HypA is a bacterial hydrogenase maturation factor, a protein that helps deliver nickel to [NiFe] hydrogenases. The site considered here consists of a helix and a neighbouring β-strand near the C-terminus, and the binder is a nanobody.

Target sequence: MHEYSLMEDVVGAILDSLKREGVTQQGAVKEVKLKVGALDIHSSESFAQAFTSLTQGTLLEGARLDLEIVPARITCAKCGYSGDIGVGEADGHQAEPVVECPQCGEPCVVTGGRGIHPIDIIIED

Starting nanobody: QVQLQESGGGLVQPGGSLRLSCAASGTIFVFDYMGWYRQAPGKERELVASIIWQIIKIYAESVEGRFTISRDNVKNTLYLQMNSLKPEDTAMYYCRDDETGSWGQGTQVTVSS

Predicted starting complex, target first:
């Protein structure tokens, strides 16, 4: 997982967007709402800490990060189990990760849980 | 040379909803930098929401959680879904293409009982 590299790209895109919109006042950004796929990161805590580190000295310093994890899913063809796969529960480096069904042990293909969804930025009026 | 036409404004009671539309014409490219602005009487025009590359959405704190900006690339139309409307949302609403600096003519939103 490349949490810091991913967060660098996210922070850069946000800062570029703020500059384009003419937002220049320190403290104007109140909150960043970010949804990230569970397969794209290894640790939600490390990902959030990267935000704090990478935003120091920027317009985003002090902004609250509202991080939501978009889970991946499995559906077991053998026993019918269906459930979410969270951060660190599957190898996100694989294009089609496989995990054992927690109910019957059957290998199940993990689906979903990838991508950066739209990023909401809240600025002070 | 982008031409923008807003619609969907009107008179609505507090707590109500409206959906504003901004039809864009005059270019064949997707408009990647668009926003909604509003101006109440006696006030400066202010940013309500903007969308950049379909991915980055910027909202004013006063509308957070109530308004959603979106874009339909097939219809070449920008939307503002406004829920839980308040009297302080009363204003003329303008669509803007930030790349060209073009403004629409505006659509009035009035929230009163």
């Amino acid at each position: 997982m490349h949490e810091y590299s991913l967060m660098e790209d996210v922070v850069g895109a946000i800062l570029d967007s703020l500059k384009r919109e003419g937002v220049t006042q320190q403290g104007a950004v109140k909150e960043v709402k970010l949804k990230v796929g569970a397969l794209d990161i290894h640790s939600s805590e490390s990902f959030a800490q990267a935000f704090t580190s990478l935003t120091q000295g920027t317009l985003l310093e002090g902004a609250r990060l509202d991080l939501e994890i978009v889970p991946a899913r499995i559906t077991c063809a053998k026993c019918g189990y269906s459930g979410d796969i969270g951060v660190g529960e599957a190898d996100g480096h694989q294009a089609e990760p496989v995990v054992e069904c927690p109910q019957c042990g059957e290998p199940c293909v993990v689906t979903g849980g990838r991508g950066i969804h739209p990023i909401d930025i809240i600025i002070e009026d | 040379q982008v031409q923008l036409q807003e619609s969907g404004g009107g008179l609505v009671q507090p707590g109500g909803s409206l959906r504003l539309s901004c039809a864009a014409s005059g270019t064949i490219f997707v408009f990647d930098y668009m926003g909604w602005y509003r101006q109440a009487p006696g006030k400066e025009r202010e940013l309500v929401a903007s969308i950049i590359w379909q991915i980055i959405k910027i909202y004013a704190e006063s509308v957070e959680g109530r308004f959603t900006i979106s874009r339909d690339n097939v219809k070449n139309t920008l939307y503002l879904q406004m829920n839980s409307l308040k009297p302080e949302d009363t204003a003329m609403y303008y669509c803007r293409d930030d790349e060209t600096g073009s403004w629409g003519q505006g659509t009035q939103v009035t929230v009163s009982s």

All structures are predicted, and each effect on binding is a computed judgement of the modelled interface, not a measurement. Residues are numbered sequentially along each chain, without an antibody numbering scheme.

In the starting complex, the binder's CDR2 runs alongside the target strand, with binder residues 55, 57, 59 and 61 forming backbone hydrogen bonds to target Ile119, Ile121 and Ile123. Binder Ile56 and Ile58 each touch both strand and helix. Every candidate below is made from, and compared with, the parent: the best design so far, which is kept until a candidate scores above it.

## Candidate 1: p.Ile56Asn

The CDR2 mutation p.Ile56Asn scores far below the parent. Isoleucine rests against target Ala13, Ser17, Ile119 and Ile121, whereas asparagine yields no reliable model of the complex. A polar amide is probably ill suited to this largely nonpolar space.

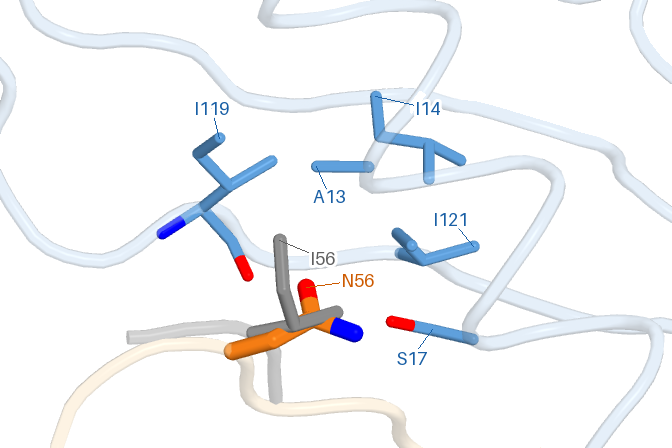
The p.Ile56Asn candidate is laid onto the parent's pose, with the old side chain in gray, the new one in orange, and target residues including Ala13, Ser17, Ile119 and Ile121 in blue. Dashes in these pictures mark polar contacts in a single prediction; the description keeps to bonds found in a majority of the models.

## Candidate 2: p.Ile58Leu

With p.Ile58Leu in CDR2, the design scores far below the parent. Binder Ile58 contacts target Glu21, Ile121 and Ile123, but the leucine version cannot be placed with confidence. Both side chains are hydrophobic and equal in size, so the position of the branch seems to matter.

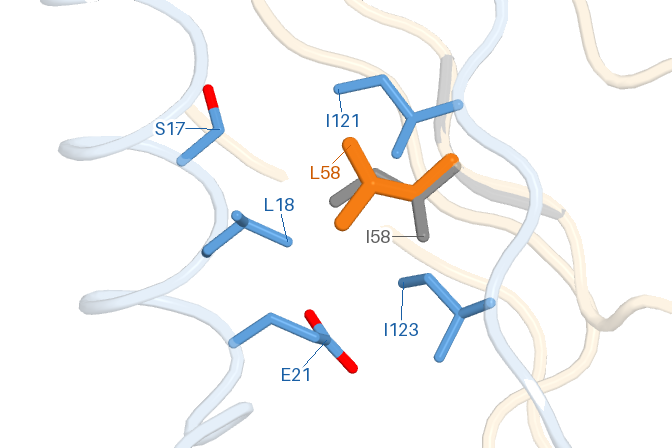
The mutation p.Ile58Leu is shown among target Ser17, Leu18, Glu21, Ile121 and Ile123.

## Candidate 3: p.Val30Ser

A candidate carrying p.Val30Ser in CDR1 scores above the parent and replaces it. Neither valine nor serine makes a lasting contact with HypA, and elsewhere binder Tyr59 loses its packing against target Asp120. The contacts do not explain the gain.

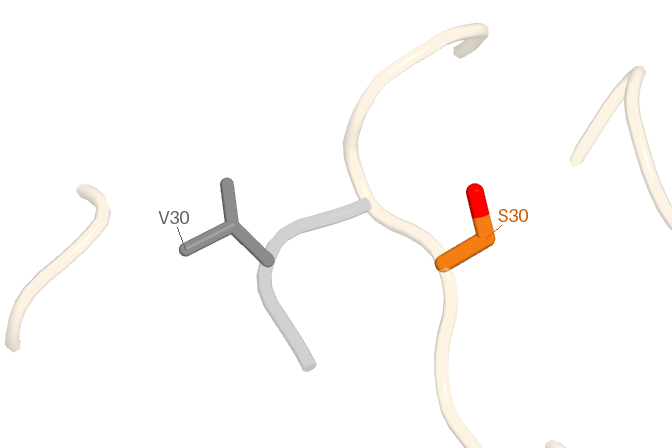
For p.Val30Ser, the old binder is laid onto the new pose, with no target residue near enough to draw.

## Candidate 4: p.Tyr59Ser

Made in the Ser30 parent, the CDR2 mutation p.Tyr59Ser scores far below it. Serine keeps the backbone hydrogen bonds to target Ile121 and Ile123 but loses tyrosine's packing against Ile122. Binder Glu61 also loses a backbone hydrogen bond to target Asp125, which binder Ala60 now touches. Backbone pairing alone appears insufficient here.

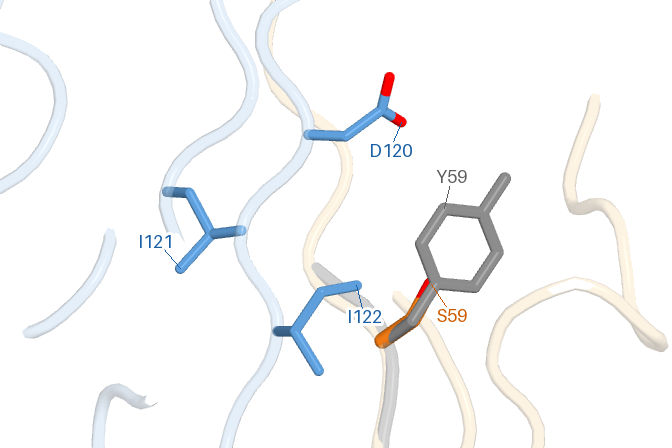
Target Asp120, Ile121 and Ile122 are drawn beside p.Tyr59Ser.

## Candidate 5: p.Ile58Val

The p.Ile58Val candidate scores far below the parent. Valine is β-branched like isoleucine but one carbon smaller. It still touches target Ile121 and Ile123 and no longer reaches Glu21, which suggests that this side chain needs to span strand and helix.

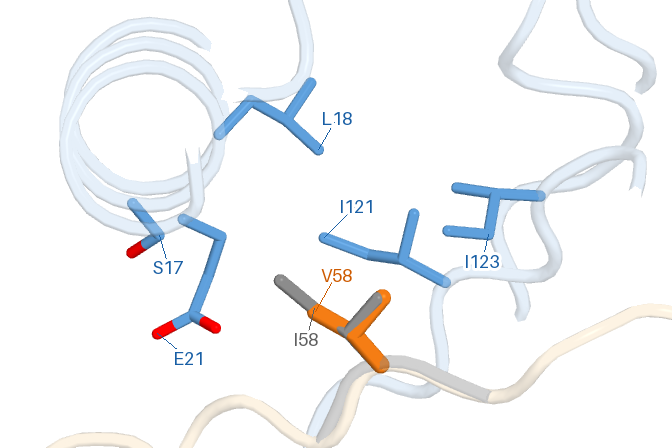
The site of p.Ile58Val is shown with target Glu21, Ile121, Ile123 and their neighbours.

## Candidate 6: p.Ile58Leu

Repeated in the Ser30 background, p.Ile58Leu scores below the parent. This time contacts can be compared: leucine retains target Glu21 and Ile121 but gives up Ile123. Among other shifts, binder Ile56 loses contact with target Ile121. Moving the branch may therefore disturb neighbouring packing too.

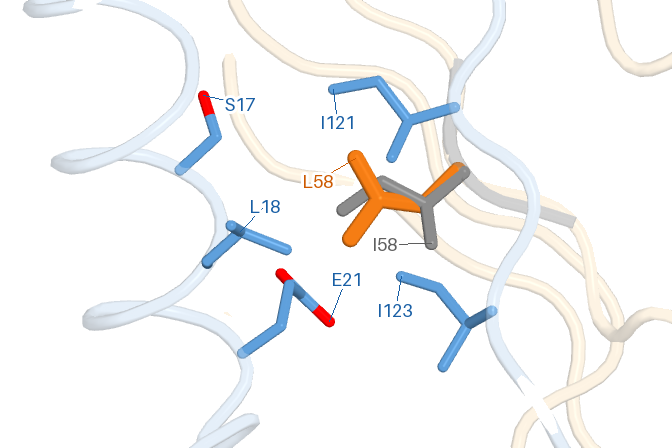
Target Ser17, Leu18, Glu21, Ile121 and Ile123 surround p.Ile58Leu.

## Candidate 7: p.Ile56Val

Introducing p.Ile56Val gives a design that scores below the parent. In this parent, isoleucine touches target Ala13, Ser17 and Ile121; valine misses Ala13 and probably underfills the space. A salt bridge between binder Glu99 and target Arg20 also disappears, which may contribute.

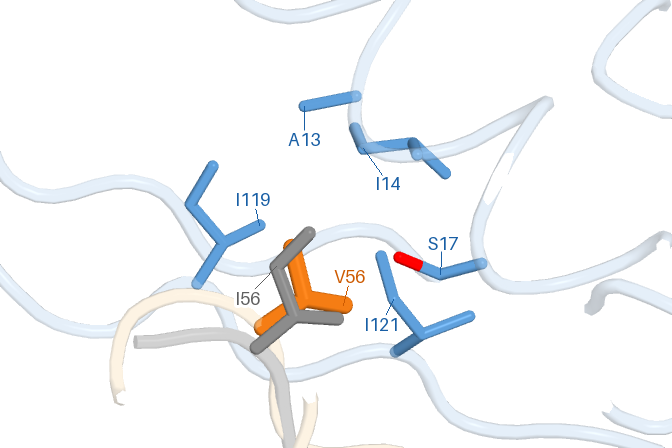
The mutation p.Ile56Val appears with target Ala13, Ile14, Ser17, Ile119 and Ile121.

## Candidate 8: p.Ile55Asn

In CDR2, p.Ile55Asn scores far below the parent. Isoleucine lies against target Ile116 and pairs its backbone with Ile119, while asparagine only grazes target Pro118 and Ile119. Asparagine has the same backbone groups, so the lost bond suggests that side-chain packing helps hold this end of the strand in place.

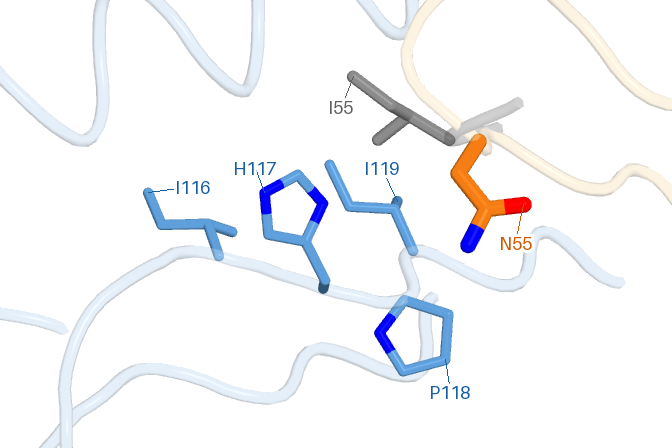
Target Ile116, His117, Pro118 and Ile119 are shown near p.Ile55Asn.

## Candidate 9: p.Lys57Asn

With p.Lys57Asn in CDR2, the candidate scores above the parent. Asparagine preserves lysine's backbone hydrogen bonds to target Ile119 and Ile121 and adds a hydrogen bond to Asp120, against which binder Tyr59 packs again. Lysine might seem the natural partner for an aspartate, but it forms no salt bridge here; the shorter amide appears better placed. The parent now carries Ser30 and Asn57.

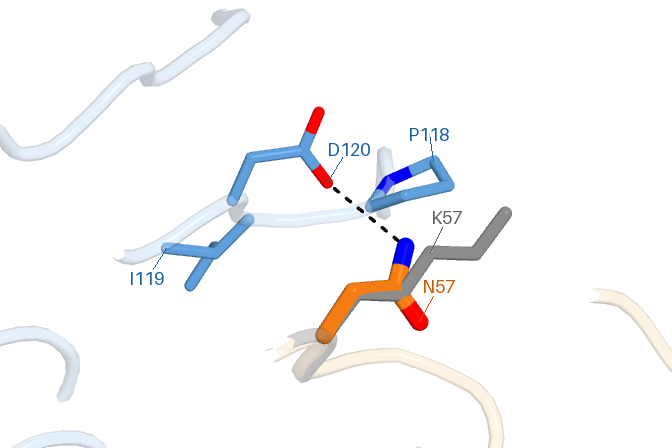
The mutation p.Lys57Asn is drawn alongside target Pro118, Ile119 and Asp120.

## Candidate 10: p.Ile56Val

Tested with Asn57 present, p.Ile56Val again scores below the parent. Isoleucine contacts target Ala13, Ser17, Ile119 and Ile121, of which valine keeps only Ser17. The improvement next door apparently does not relax the need to fill this space.

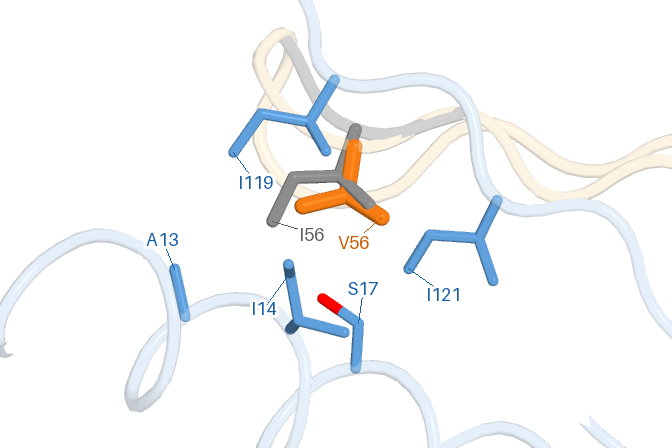
Target Ala13, Ile14, Ser17, Ile119 and Ile121 frame p.Ile56Val.

## Candidate 11: p.Asp98Tyr

The CDR3 mutation p.Asp98Tyr scores about level with the parent and is not kept. Aspartate sits near the like charge of target Glu21, whereas tyrosine packs against that residue and hydrogen-bonds to it. The exchange looks favourable, and the contacts do not reveal why it brings no clear benefit.

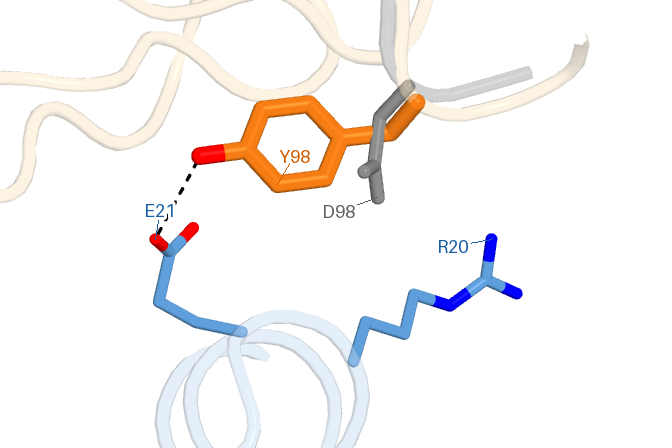
The site of p.Asp98Tyr is shown with target Arg20 and Glu21.

## Candidate 12: p.Ile58Met

A design bearing p.Ile58Met scores below the parent. Methionine keeps this parent's contacts with target Ser17, Glu21 and Ile121 but trades Ile123 for Leu18, while binder Trp53 gains contact with target Ser17. As with leucine, releasing target Ile123 may be costly, and the new helix contacts do not appear to compensate.

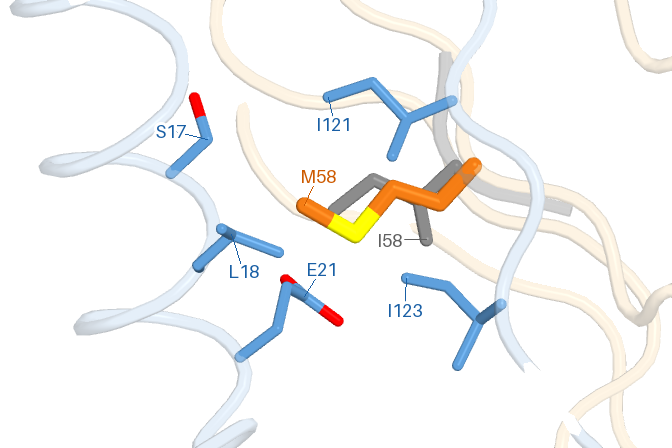
The mutation p.Ile58Met appears among target Ser17, Leu18, Glu21, Ile121 and Ile123.

## Candidate 13: p.Asn57Trp

The p.Asn57Trp candidate scores far below the parent. Backbone pairing survives, and tryptophan lies against target Pro118 and Asp120. However, the hydrogen bond to Asp120 is gone, as is binder Tyr59's contact with that residue. A compact polar partner seems to suit the aspartate better than a bulky ring does.

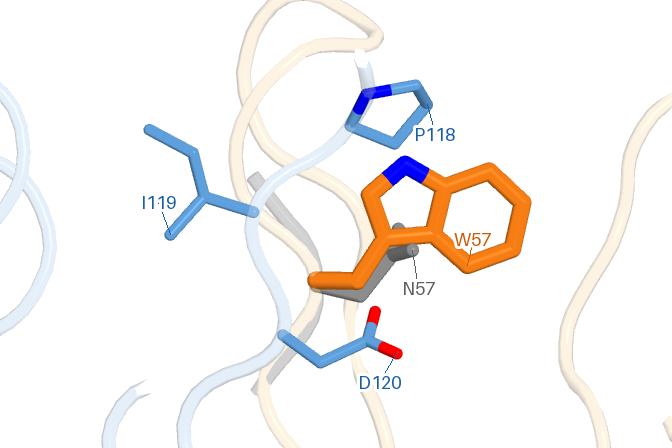
Target Pro118, Ile119 and Asp120 are drawn beside p.Asn57Trp.

## Candidate 14: p.Ile56Arg

With p.Ile56Arg, the design scores far below the parent. No dependable binding arrangement emerges, so new contacts cannot be described. The space that isoleucine fills between target Ala13, Ser17, Ile119 and Ile121 probably cannot accommodate a long, charged side chain.

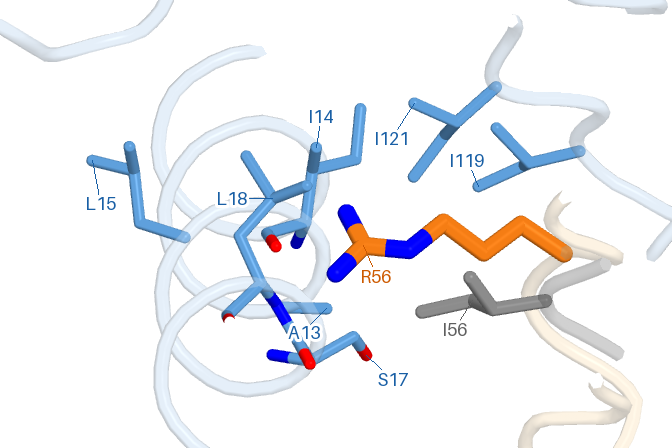
The p.Ile56Arg candidate is laid onto the parent's pose, near target residues including Ala13, Ser17, Leu18, Ile119 and Ile121.

## Candidate 15: p.Ile56Phe

At the same position, p.Ile56Phe scores below the parent. Phenylalanine retains target Ala13, Ser17 and Ile119 and gains Ile14, but loses Ile121. Like valine, it costs less than asparagine or arginine, suggesting that hydrophobicity is the first requirement here and shape the second.

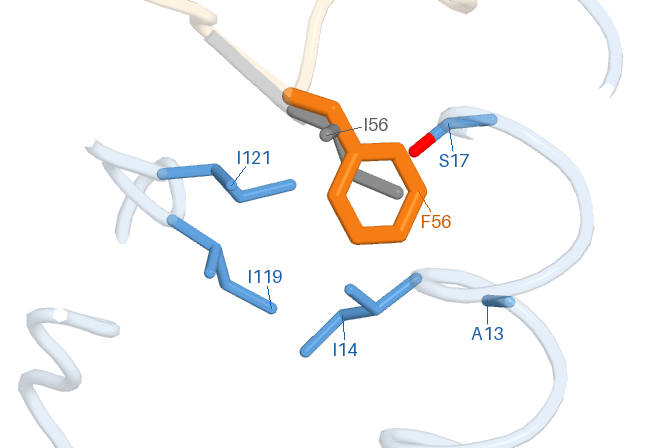
The mutation p.Ile56Phe is shown against target Ala13, Ile14, Ser17, Ile119 and Ile121.

## Candidate 16: p.Tyr59Leu

The mutation p.Tyr59Leu scores far below the parent. Like tyrosine, leucine touches target Asp120 and Ile122 and pairs its backbone with Ile121 and Ile123, so its own contacts leave the drop unexplained. As with serine, though, binder Glu61 loses its backbone hydrogen bond to target Asp125, and binder Ala60 comes into contact there. The aromatic ring may help position the segment that follows it.

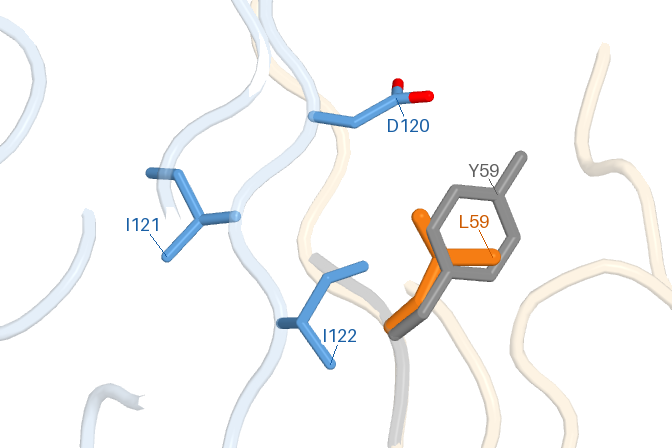
Target Asp120, Ile121 and Ile122 appear next to p.Tyr59Leu.

## Candidate 17: p.Tyr33Asn

In CDR1, p.Tyr33Asn scores above the parent and is kept. Both side chains rest against target Arg20, so the differences lie nearby. Binder Tyr37 gains a hydrogen bond to target Glu21, binder Leu47 packs against that glutamate, and binder Asp98 no longer sits close to its like charge. Binder Ile52 also gains contact with target Arg20. The smaller residue plausibly lets the helix settle more closely against the nanobody.

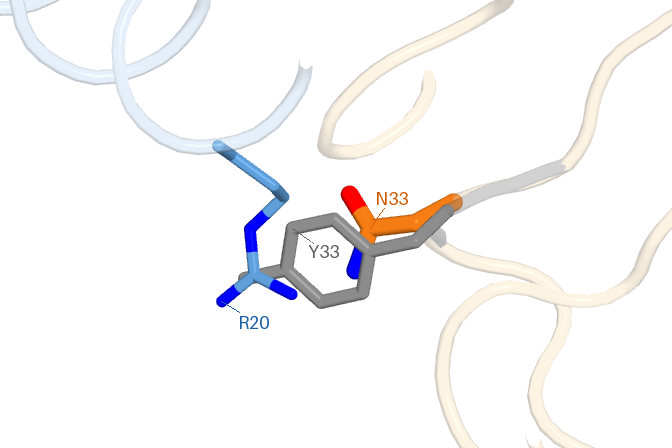
The mutation p.Tyr33Asn is drawn with target Arg20.

## The resulting design

The best design combines p.Val30Ser, p.Tyr33Asn and p.Lys57Asn. It scores far above the starting nanobody, and its interface is predicted with confidence.

Final sequence: QVQLQESGGGLVQPGGSLRLSCAASGTIFSFDNMGWYRQAPGKERELVASIIWQIINIYAESVEGRFTISRDNVKNTLYLQMNSLKPEDTAMYYCRDDETGSWGQGTQVTVSS

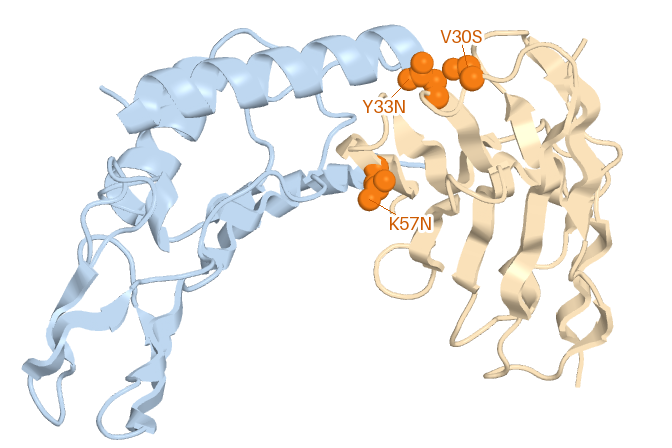
The whole final complex is shown with the target in pale blue, the binder in pale orange, and the side chains from p.Val30Ser, p.Tyr33Asn and p.Lys57Asn as orange spheres.

The predictions favour a binder whose CDR2 pairs with the HypA backbone from Ile119 to Ile123 while packing against the adjacent helix. Isoleucine is preferred at binder positions 56 and 58, which bridge strand and helix, and at 55, which meets target Ile116. Binder position 57 does best with asparagine, a compact hydrogen-bond partner for target Asp120, and position 59 with tyrosine lying against target Ile122.

Around this core, asparagine is favoured over tyrosine at binder position 33, in an arrangement where binder Tyr37 and Ser50 hydrogen-bond to target Glu21 and binder Asp98 forms a salt bridge with target Arg20. Binder Ser30 is favoured for no evident structural reason. Framework residues Glu61, Ser62 and Glu64 add contacts with target Lys33 and the C-terminal segment, although no mutation tests them.

For predicted binding, the changes to avoid are polar side chains at binder positions 55 and 56, a charge at 56, a bulky ring at 57 and loss of the ring at 59. Even conservative hydrophobic replacements at 56 and 58 are disfavoured, apparently because this part of HypA selects for side-chain shape as well as hydrophobicity.